# Fitting a helical minibinder to ribosomal protein uS5c

A phenylalanine on a beta strand gives this site an aromatic landmark among valines, serines and charged side chains. It belongs to the target, small ribosomal subunit protein uS5c from Emiliania huxleyi.

Target sequence: MVDRKRNYKDRDNRVEWEERVVSVQRVTKVVKGGKKLSFRAVVVVGDQQGKVGVGVGKASDVSTAVRKGVTDGKKNVITVPLTSSNSIPHKINGRFGAAKLVLRPSAPGCGVIAGGAPRIVLELAGIKNILSKQLGSNSLLNNARATIDGLSNLRTFVA

Starting binder, 76 residues: SFNRIMQKFMDAMKQAHWEGFEEYAQKHLDEALEEARKEGVDQALLRKNLLQLIPSYKEQARRRHEREERERRHHQ

In silico complex, binder last:
């Protein structure tokens, strides 16, 4: 049980991953002997302290697909250079497949202005102030990955 | 179809609050199953998979609630 065993670490063990399911789709796989139904889960994992990853899992049931997606996401974690205002240091574009988006820093108190899948990635990365705009495909997976692409290319400028 | 009903359920669950979570989840599960019945979608398969998703959304709602409560108490 989780509630009692947390008291000695009640002071925010932020190494614990938060997991959110972005989408689950039933898919048909063509295999030898016919077609099989399986599920594809898109999952985001993050520590809300700059680390975030997107994973995909496929399995014959949803529970297993999600678990595989979590494992996959933890293998593909990036570290976001968060500013002191819990935003990003500069404007950046992200791309994956036909998905494109723009990410812009914003002031404290503005919140996360993002659609669907990008919003989940940004929140789990620990970003609290950001502006985003989707410019391409509406694919949930590709937009989550495009967000990761943009965030992974952020740089910290000293001048 | 199956994926549309499933996505509609997931979109609704993303908005779930900790307070009243069980009633909210049950309401949307019932609505998804009724929609599946009307469209000829496999209700048993849908129910099984939607039930597998509910714990994740419950945990999401719990974490949101705890963050909000912590912020409110820090104000006092």
């Amino acid at each position: 049980m989780v509630d009692r065993k947390r008291n000695y670490k009640d002071r925010d063990n932020r190494v614990e991953w938060e997991e959110r399911v972005v989408s689950v789709q039933r898919v048909t796989k063509v295999v030898k002997g016919g077609k099989k139904l399986s599920f594809r889960a898109v999952v985001v994992v993050g520590d809300q302290q700059g680390k975030v990853g997107v994973g995909v899992g496929k399995a014959s049931d949803v529970s297993t697909a999600v678990r595989k997606g979590v494992t996959d996401g933890k293998k593909n974690v990036i570290t976001v250079p968060l500013t002191s205002s819990n935003s990003i240091p500069h404007k950046i574009n992200g791309r994956f497949g036909a998905a494109k988006l723009v990410l812009r820093p914003s002031a404290p108190g503005c919140g996360v202005i993002a659609g669907g899948a990008p919003r989940i990635v940004l929140e789990l990365a620990g970003i609290k102030n950001i502006l985003s705009k989707q410019l391409g495909s509406n694919s949930l997976l590709n937009n989550a990955r495009a967000t990761i692409d943009g965030l992974s290319n952020l740089r910290t400028f000293v001048a | 179809s199956f994926n549309r009903i499933m996505q509609k359920f997931m979109d609704a669950m993303k908005q779930a609050h900790w307070e009243g979570f069980e009633e909210y989840a049950q309401k949307h599960l019932d609505e998804a199953l009724e929609e599946a019945r009307k469209e000829g979608v496999d209700q048993a398969l849908l129910r099984k998979n939607l039930l597998q998703l509910i714990p994740s959304y419950k945990e999401q709602a719990r974490r949101r609630h705890e963050r909000e409560e912590r912020e409110r108490r820090h104000h006092q």

The binder's first helix lies along the target strand from V22 to R26. Its third helix meets the target's F39, V62 and S63, then reaches toward E18 and R20. Each trial alters the best binder so far, called the working design. All structures and binding outcomes here are computed predictions, not measurements.

## Trial 1

Problem: Will the target be bound less tightly after R67->H?

Solution: Yes, less tightly, by prediction. In helix 3, binder R67 forms a salt bridge with target E18, despite the like charge of target R20 nearby. The shorter, mostly neutral histidine holds no lasting contact. Losing the bridge is a plausible cost, though contacts also shift elsewhere. The starting binder stays.

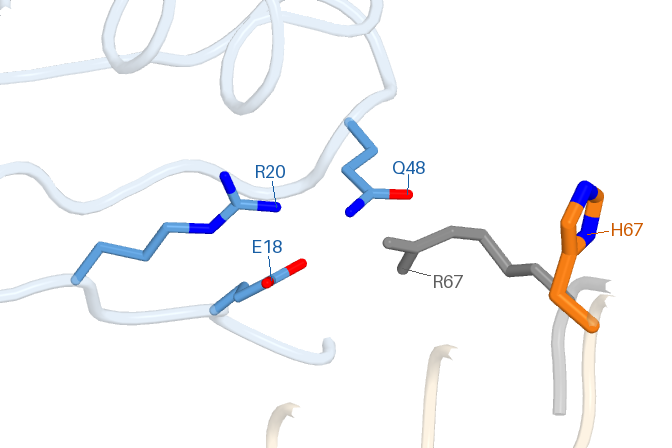
R67->H, with the old side chain gray, the new one orange, and target E18, R20 and Q48 blue. The close-ups each come from a single predicted structure, whose polar contacts are dashed; the discussion ignores those that don't recur across predictions.

## Trial 2

Problem: Does K14->V/L45->E/Q52->Y weaken or strengthen binding to the target?

Solution: It weakens predicted binding. Binder position 14 trades a hydrogen bond to the target's V22 backbone for packing against I120. In helix 3, E45 forms a salt bridge with target R26, which leucine only grazed. Binder Y52 still meets target V62 and S63 but lacks glutamine's hydrogen bonds to their backbone, while binder N49 and L53 leave V62. The losses may outweigh the gains, but no replacement can be singled out, and none is kept.

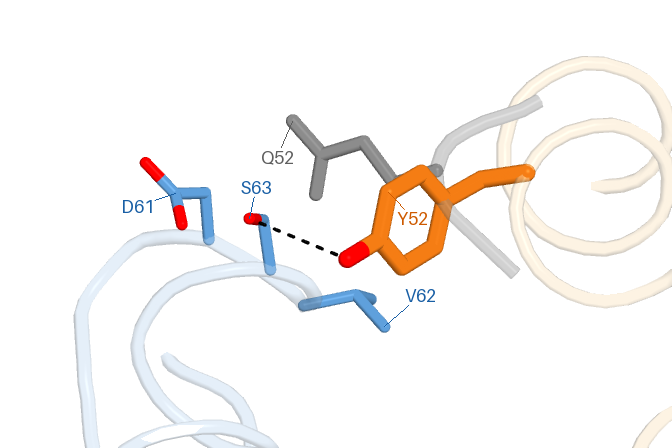
Q52->Y beside target D61, V62 and S63.

## Trial 3

Problem: Would the N49->L/R63->E variant outcompete the working design for the target?

Solution: No, it is predicted to lose. Binder N49 rests against target F39 and V62, and binder R63 against target E18. The variant docks differently, with L49 on target V21 and E63 just brushing target N138. Removing an amide or reversing a charge beside a glutamate could each unsettle the original arrangement. Both replacements are dropped.

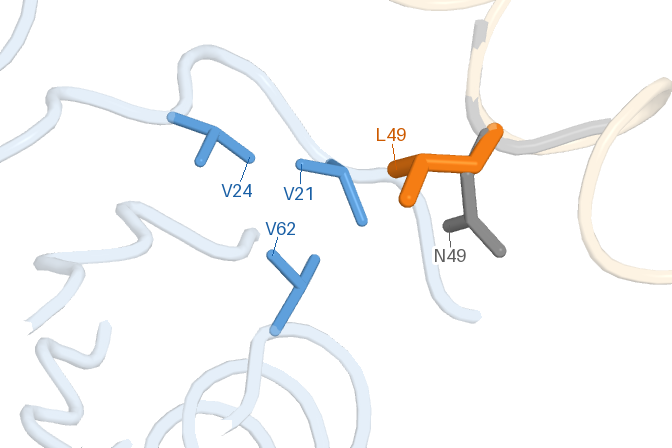
N49->L with target V21, V24 and V62, the old binder superimposed on the new pose.

## Trial 4

Problem: Will the target be bound less tightly after N49->Y?

Solution: No, about equally tightly in the model. Tyrosine keeps asparagine's contacts with target F39 and V62 and also reaches D61. There seems to be room for a ring here but little reward for it, so the binder keeps N49.

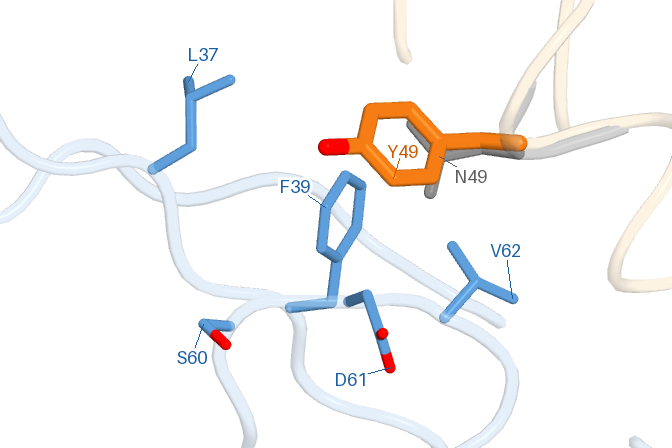
N49->Y among target L37, F39, D61 and V62.

## Trial 5

Problem: Does S56->I/E66->R weaken or strengthen binding?

Solution: It strengthens predicted binding. In helix 3, the small, polar S56 hardly reaches target V21, whereas isoleucine nestles against both V21 and V66. Binder position 66 has no stable contact before or after. Covering the valines with a nonpolar side chain is the likelier explanation, although the charge reversal may contribute. Both replacements enter the working design.

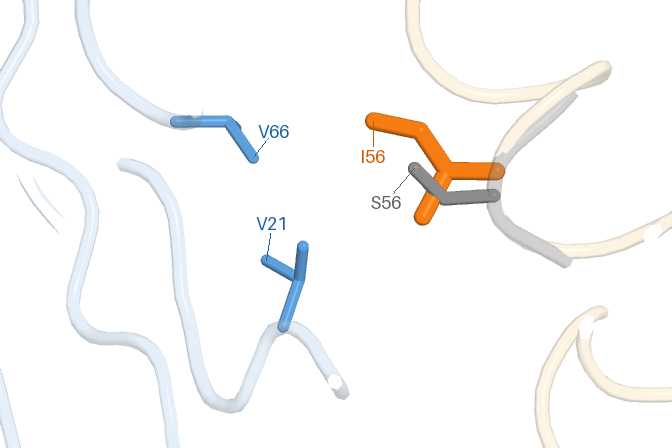
S56->I with target V21 and V66.

## Trial 6

Problem: Would the I56->Y/R62->M variant outcompete the working design?

Solution: No, it is predicted to lose by a wide margin. Tyrosine still touches target V21 and V66 and adds a hydrogen bond to E19, but binder Q60 shifts from target R20 to E18 and E19. Binder position 62 holds no contact either way. The ring may be too bulky for a spot that suits isoleucine, though its effect is not isolated. Neither replacement is kept.

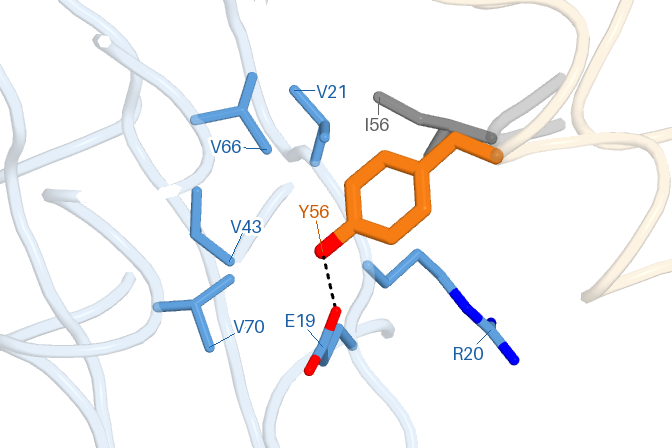
I56->Y near target E19, R20, V21 and V66.

## Trial 7

Problem: Will the target be bound less tightly after N3->M/M10->E?

Solution: Yes, predicted binding is far weaker. In helix 1, N3 hydrogen-bonds to the target's R26 backbone, and M10 covers target S23 and V24. The variant cannot be placed reliably, so its contacts are unknown. Methionine lacks the amide for that bond, and burying glutamate against a valine is costly, so either could be responsible. The working design stands.

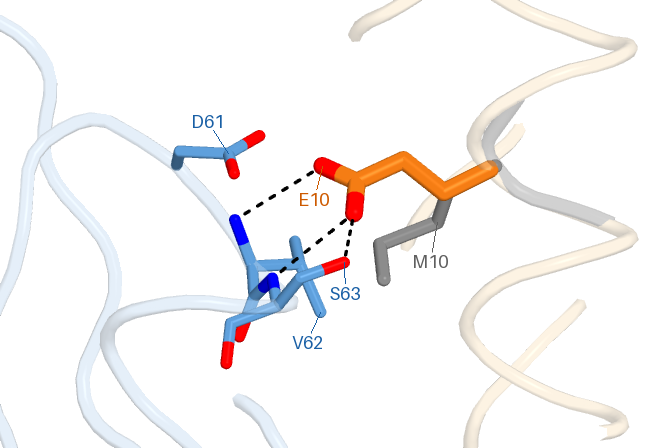
M10->E with target D61, V62 and S63, the old binder superimposed on the new pose.

## Trial 8

Problem: Does Y57->V weaken or strengthen binding?

Solution: It weakens binding in the model. Y57, in helix 3, only skims target V21, and valine makes no lasting contact. That small local difference explains little, but binder M10 also leaves target S23 and V24 for V21, and binder F2 leaves target F39. The tyrosine may help position helix 1, and it stays.

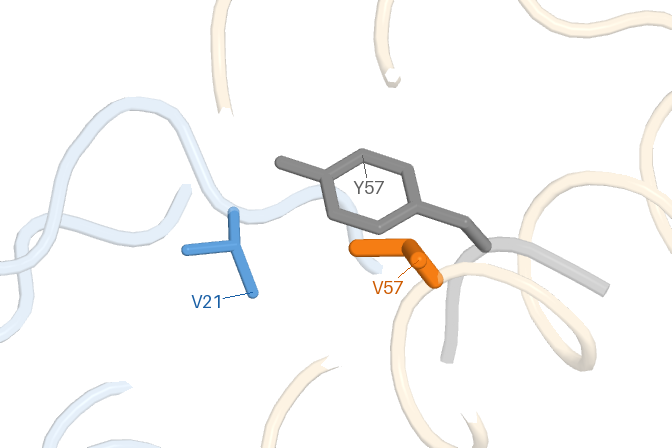
Y57->V beside target V21.

## Trial 9

Problem: Would the K14->N variant outcompete the working design?

Solution: Yes, plausibly, though the predicted edge is slight. Lysine hydrogen-bonds to the target's V22 backbone, while the shorter asparagine bonds to that of V21 and leans on R20. Binder Q7 gains hydrogen bonds to target V22 and S23, although some contact with target F39 and V62 is lost. Helix 1 may sit a little better along the strand. N14 is carried forward.

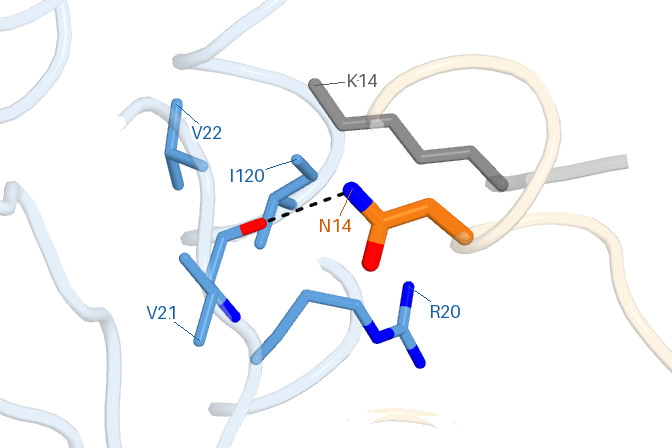
K14->N with target R20, V21, V22 and I120.

## Trial 10

Problem: Will the target be bound less tightly after Q7->Y/Q52->D/R63->Y?

Solution: Yes, far less tightly, by prediction. All three original side chains hydrogen-bond to the target's backbone: Q7 at V22, Q52 at V62 and S63, and R63 at W17. Binder R63 also pairs with target E19. No dependable placement emerges for the variant, perhaps because so many polar anchors change together. The replacements are discarded.

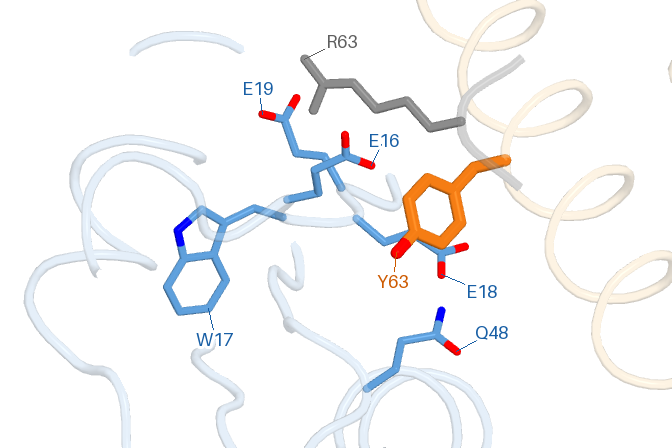
R63->Y near target W17, E18 and E19.

## Trial 11

Problem: Does N14->W/R63->I weaken or strengthen binding?

Solution: It greatly weakens predicted binding. Tryptophan still lies against target R20 but loses the bond to V21's backbone, and isoleucine gives up arginine's links to target W17 and E19. Hydrogen bonds from binder Q7 to target S23 and from binder Y57 to target V21 also disappear. The large ring may crowd the strand, although the two effects cannot be separated. Neither replacement is kept.

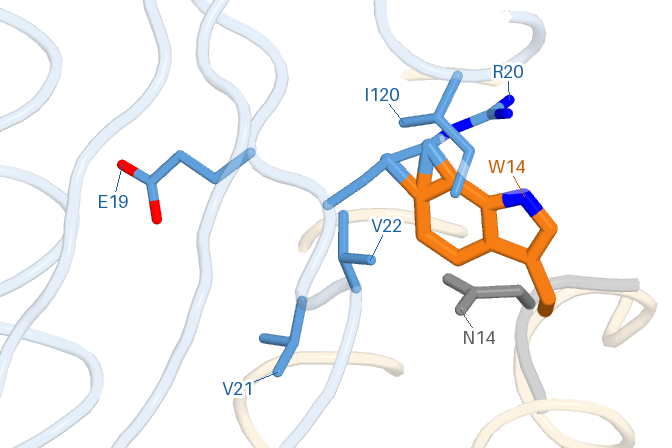
N14->W with target R20, V21, V22 and I120.

## Trial 12

Problem: Would the Q52->H/R63->V/R64->I variant outcompete the working design?

Solution: Plausibly not; they look evenly matched in the model. Histidine lets go of target V62 and S63, and valine loses the polar links to target W17 and E19. Isoleucine, however, removes a positive charge beside target R20, and binder E59 gains a salt bridge with target K9. These effects may cancel, or each may be small. The working design is unchanged.

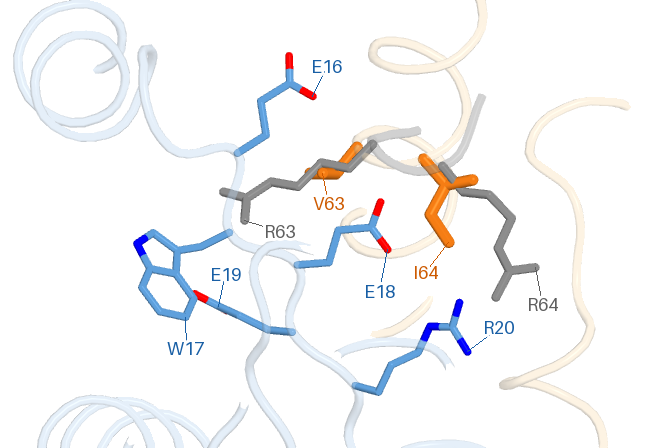
R63->V/R64->I alongside target E16 through R20.

## Trial 13

Problem: Will the target be bound less tightly after M6->L/M10->I/N49->Q?

Solution: No, it is predicted to be bound more tightly. Like the methionines before them, binder L6 covers target V24 and binder I10 covers target S23 and V24. These branched, less flexible side chains may cost less to hold in place. The longer Q49 keeps target F39 and V62 and adds a hydrogen bond to V62's backbone, while binder F2 regains F39. The three replacements join the working design, with their separate contributions unknown.

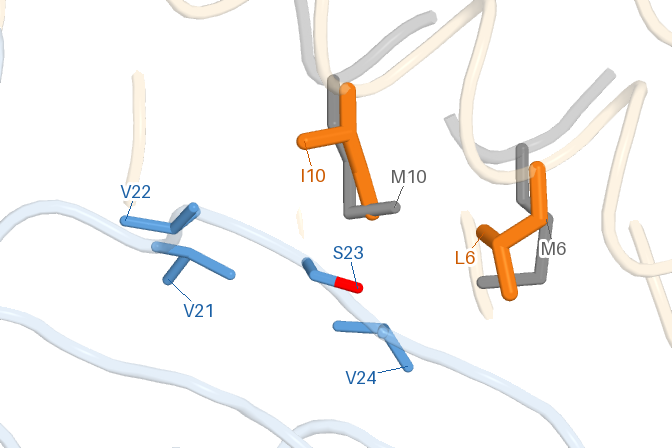
M6->L/M10->I against target V21 through V24.

## Trial 14

Problem: Does L6->M/R64->Q weaken or strengthen binding?

Solution: Neither; predicted binding is steady. Methionine covers target V24 as leucine does, suggesting that either suits binder position 6. Glutamine removes the like charge near target R20 without evident benefit. The working design keeps L6 and R64.

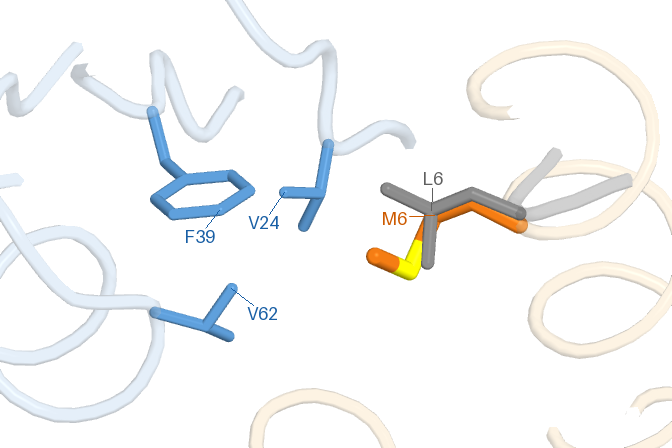
L6->M with target V24, F39 and V62.

## Trial 15

Problem: Would the N14->V variant outcompete the working design?

Solution: Plausibly not; the prediction is about even. Valine keeps the contact with target R20 and exchanges the hydrogen bond to V21's backbone for packing against I120. Nonpolar contact apparently makes up for the lost bond. The binder retains N14.

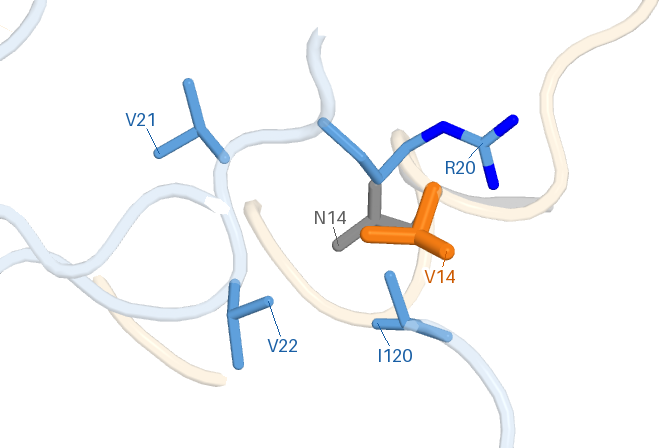
N14->V with target R20, V21, V22 and I120.

## Trial 16

Problem: Will the target be bound less tightly after W18->Y/L45->E?

Solution: No, about as tightly, by prediction. Binder position 18 lies in a loop, where neither ring engages the target. At position 45, leucine and glutamate both merely brush target R26 and F39. Both positions seem peripheral, and neither replacement is adopted.

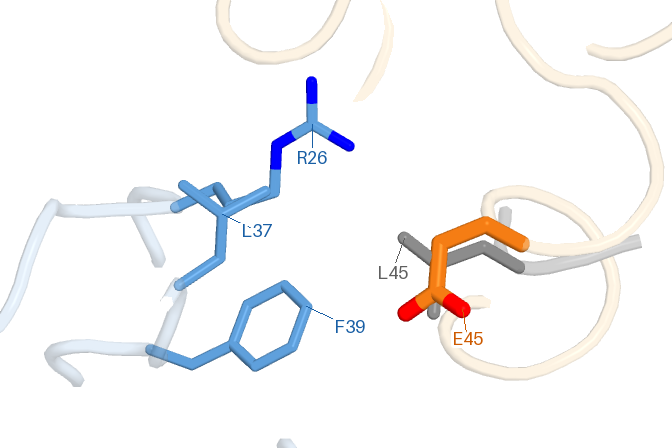
L45->E near target R26, L37 and F39.

## Trial 17

Problem: Does N14->Q weaken or strengthen binding?

Solution: Neither; modelled binding holds steady. Glutamine repeats asparagine's packing against target R20 and its hydrogen bond to V21's backbone, so the extra length seems to matter little. The binder keeps N14.

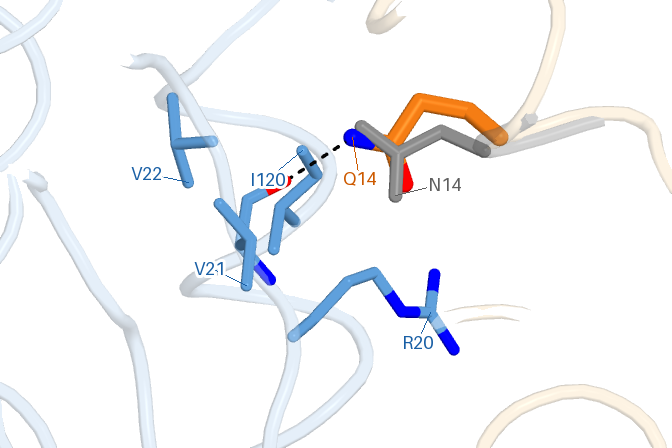
N14->Q with target R20, V21, V22 and I120.

## What this target wants from a binder

The best design comes from trial 13. It carries M6->L/M10->I/K14->N/N49->Q/S56->I/E66->R and is predicted to bind far better than the starting binder.

Final sequence: SFNRILQKFIDAMNQAHWEGFEEYAQKHLDEALEEARKEGVDQALLRKQLLQLIPIYKEQARRRHRREERERRHHQ

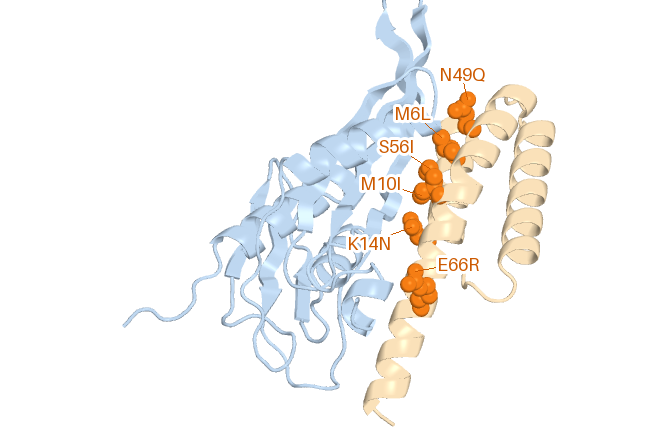
The final complex, with the target pale blue, the binder pale orange, and side chains that differ from the start as orange spheres.

The predictions favor moderately sized nonpolar side chains over the target's valines: binder L6 and I10 on V24, L53 on V62, and I56 on V66. Around them, the favored design uses amides to hydrogen-bond to exposed backbone. Binder N3, Q7 and N14 follow the target strand from V21 to R26, while binder Q49 and Q52 meet target V62. Aromatic rings complete the interface, with binder F2 against target R26 and F39, and binder Y57 packing against and hydrogen-bonding to target V21. Binder R67 supplies a positive charge for target E18.

There is predicted latitude at binder positions 6, 18, 45 and 64, and position 14 accepts asparagine, glutamine or valine. The clearest replacements to avoid are Y57->V and R67->H, each unfavorable alone. Large rings at 7, 14 or 56 and a negative charge at 10 accompany the steepest predicted losses, though each appears only alongside other replacements.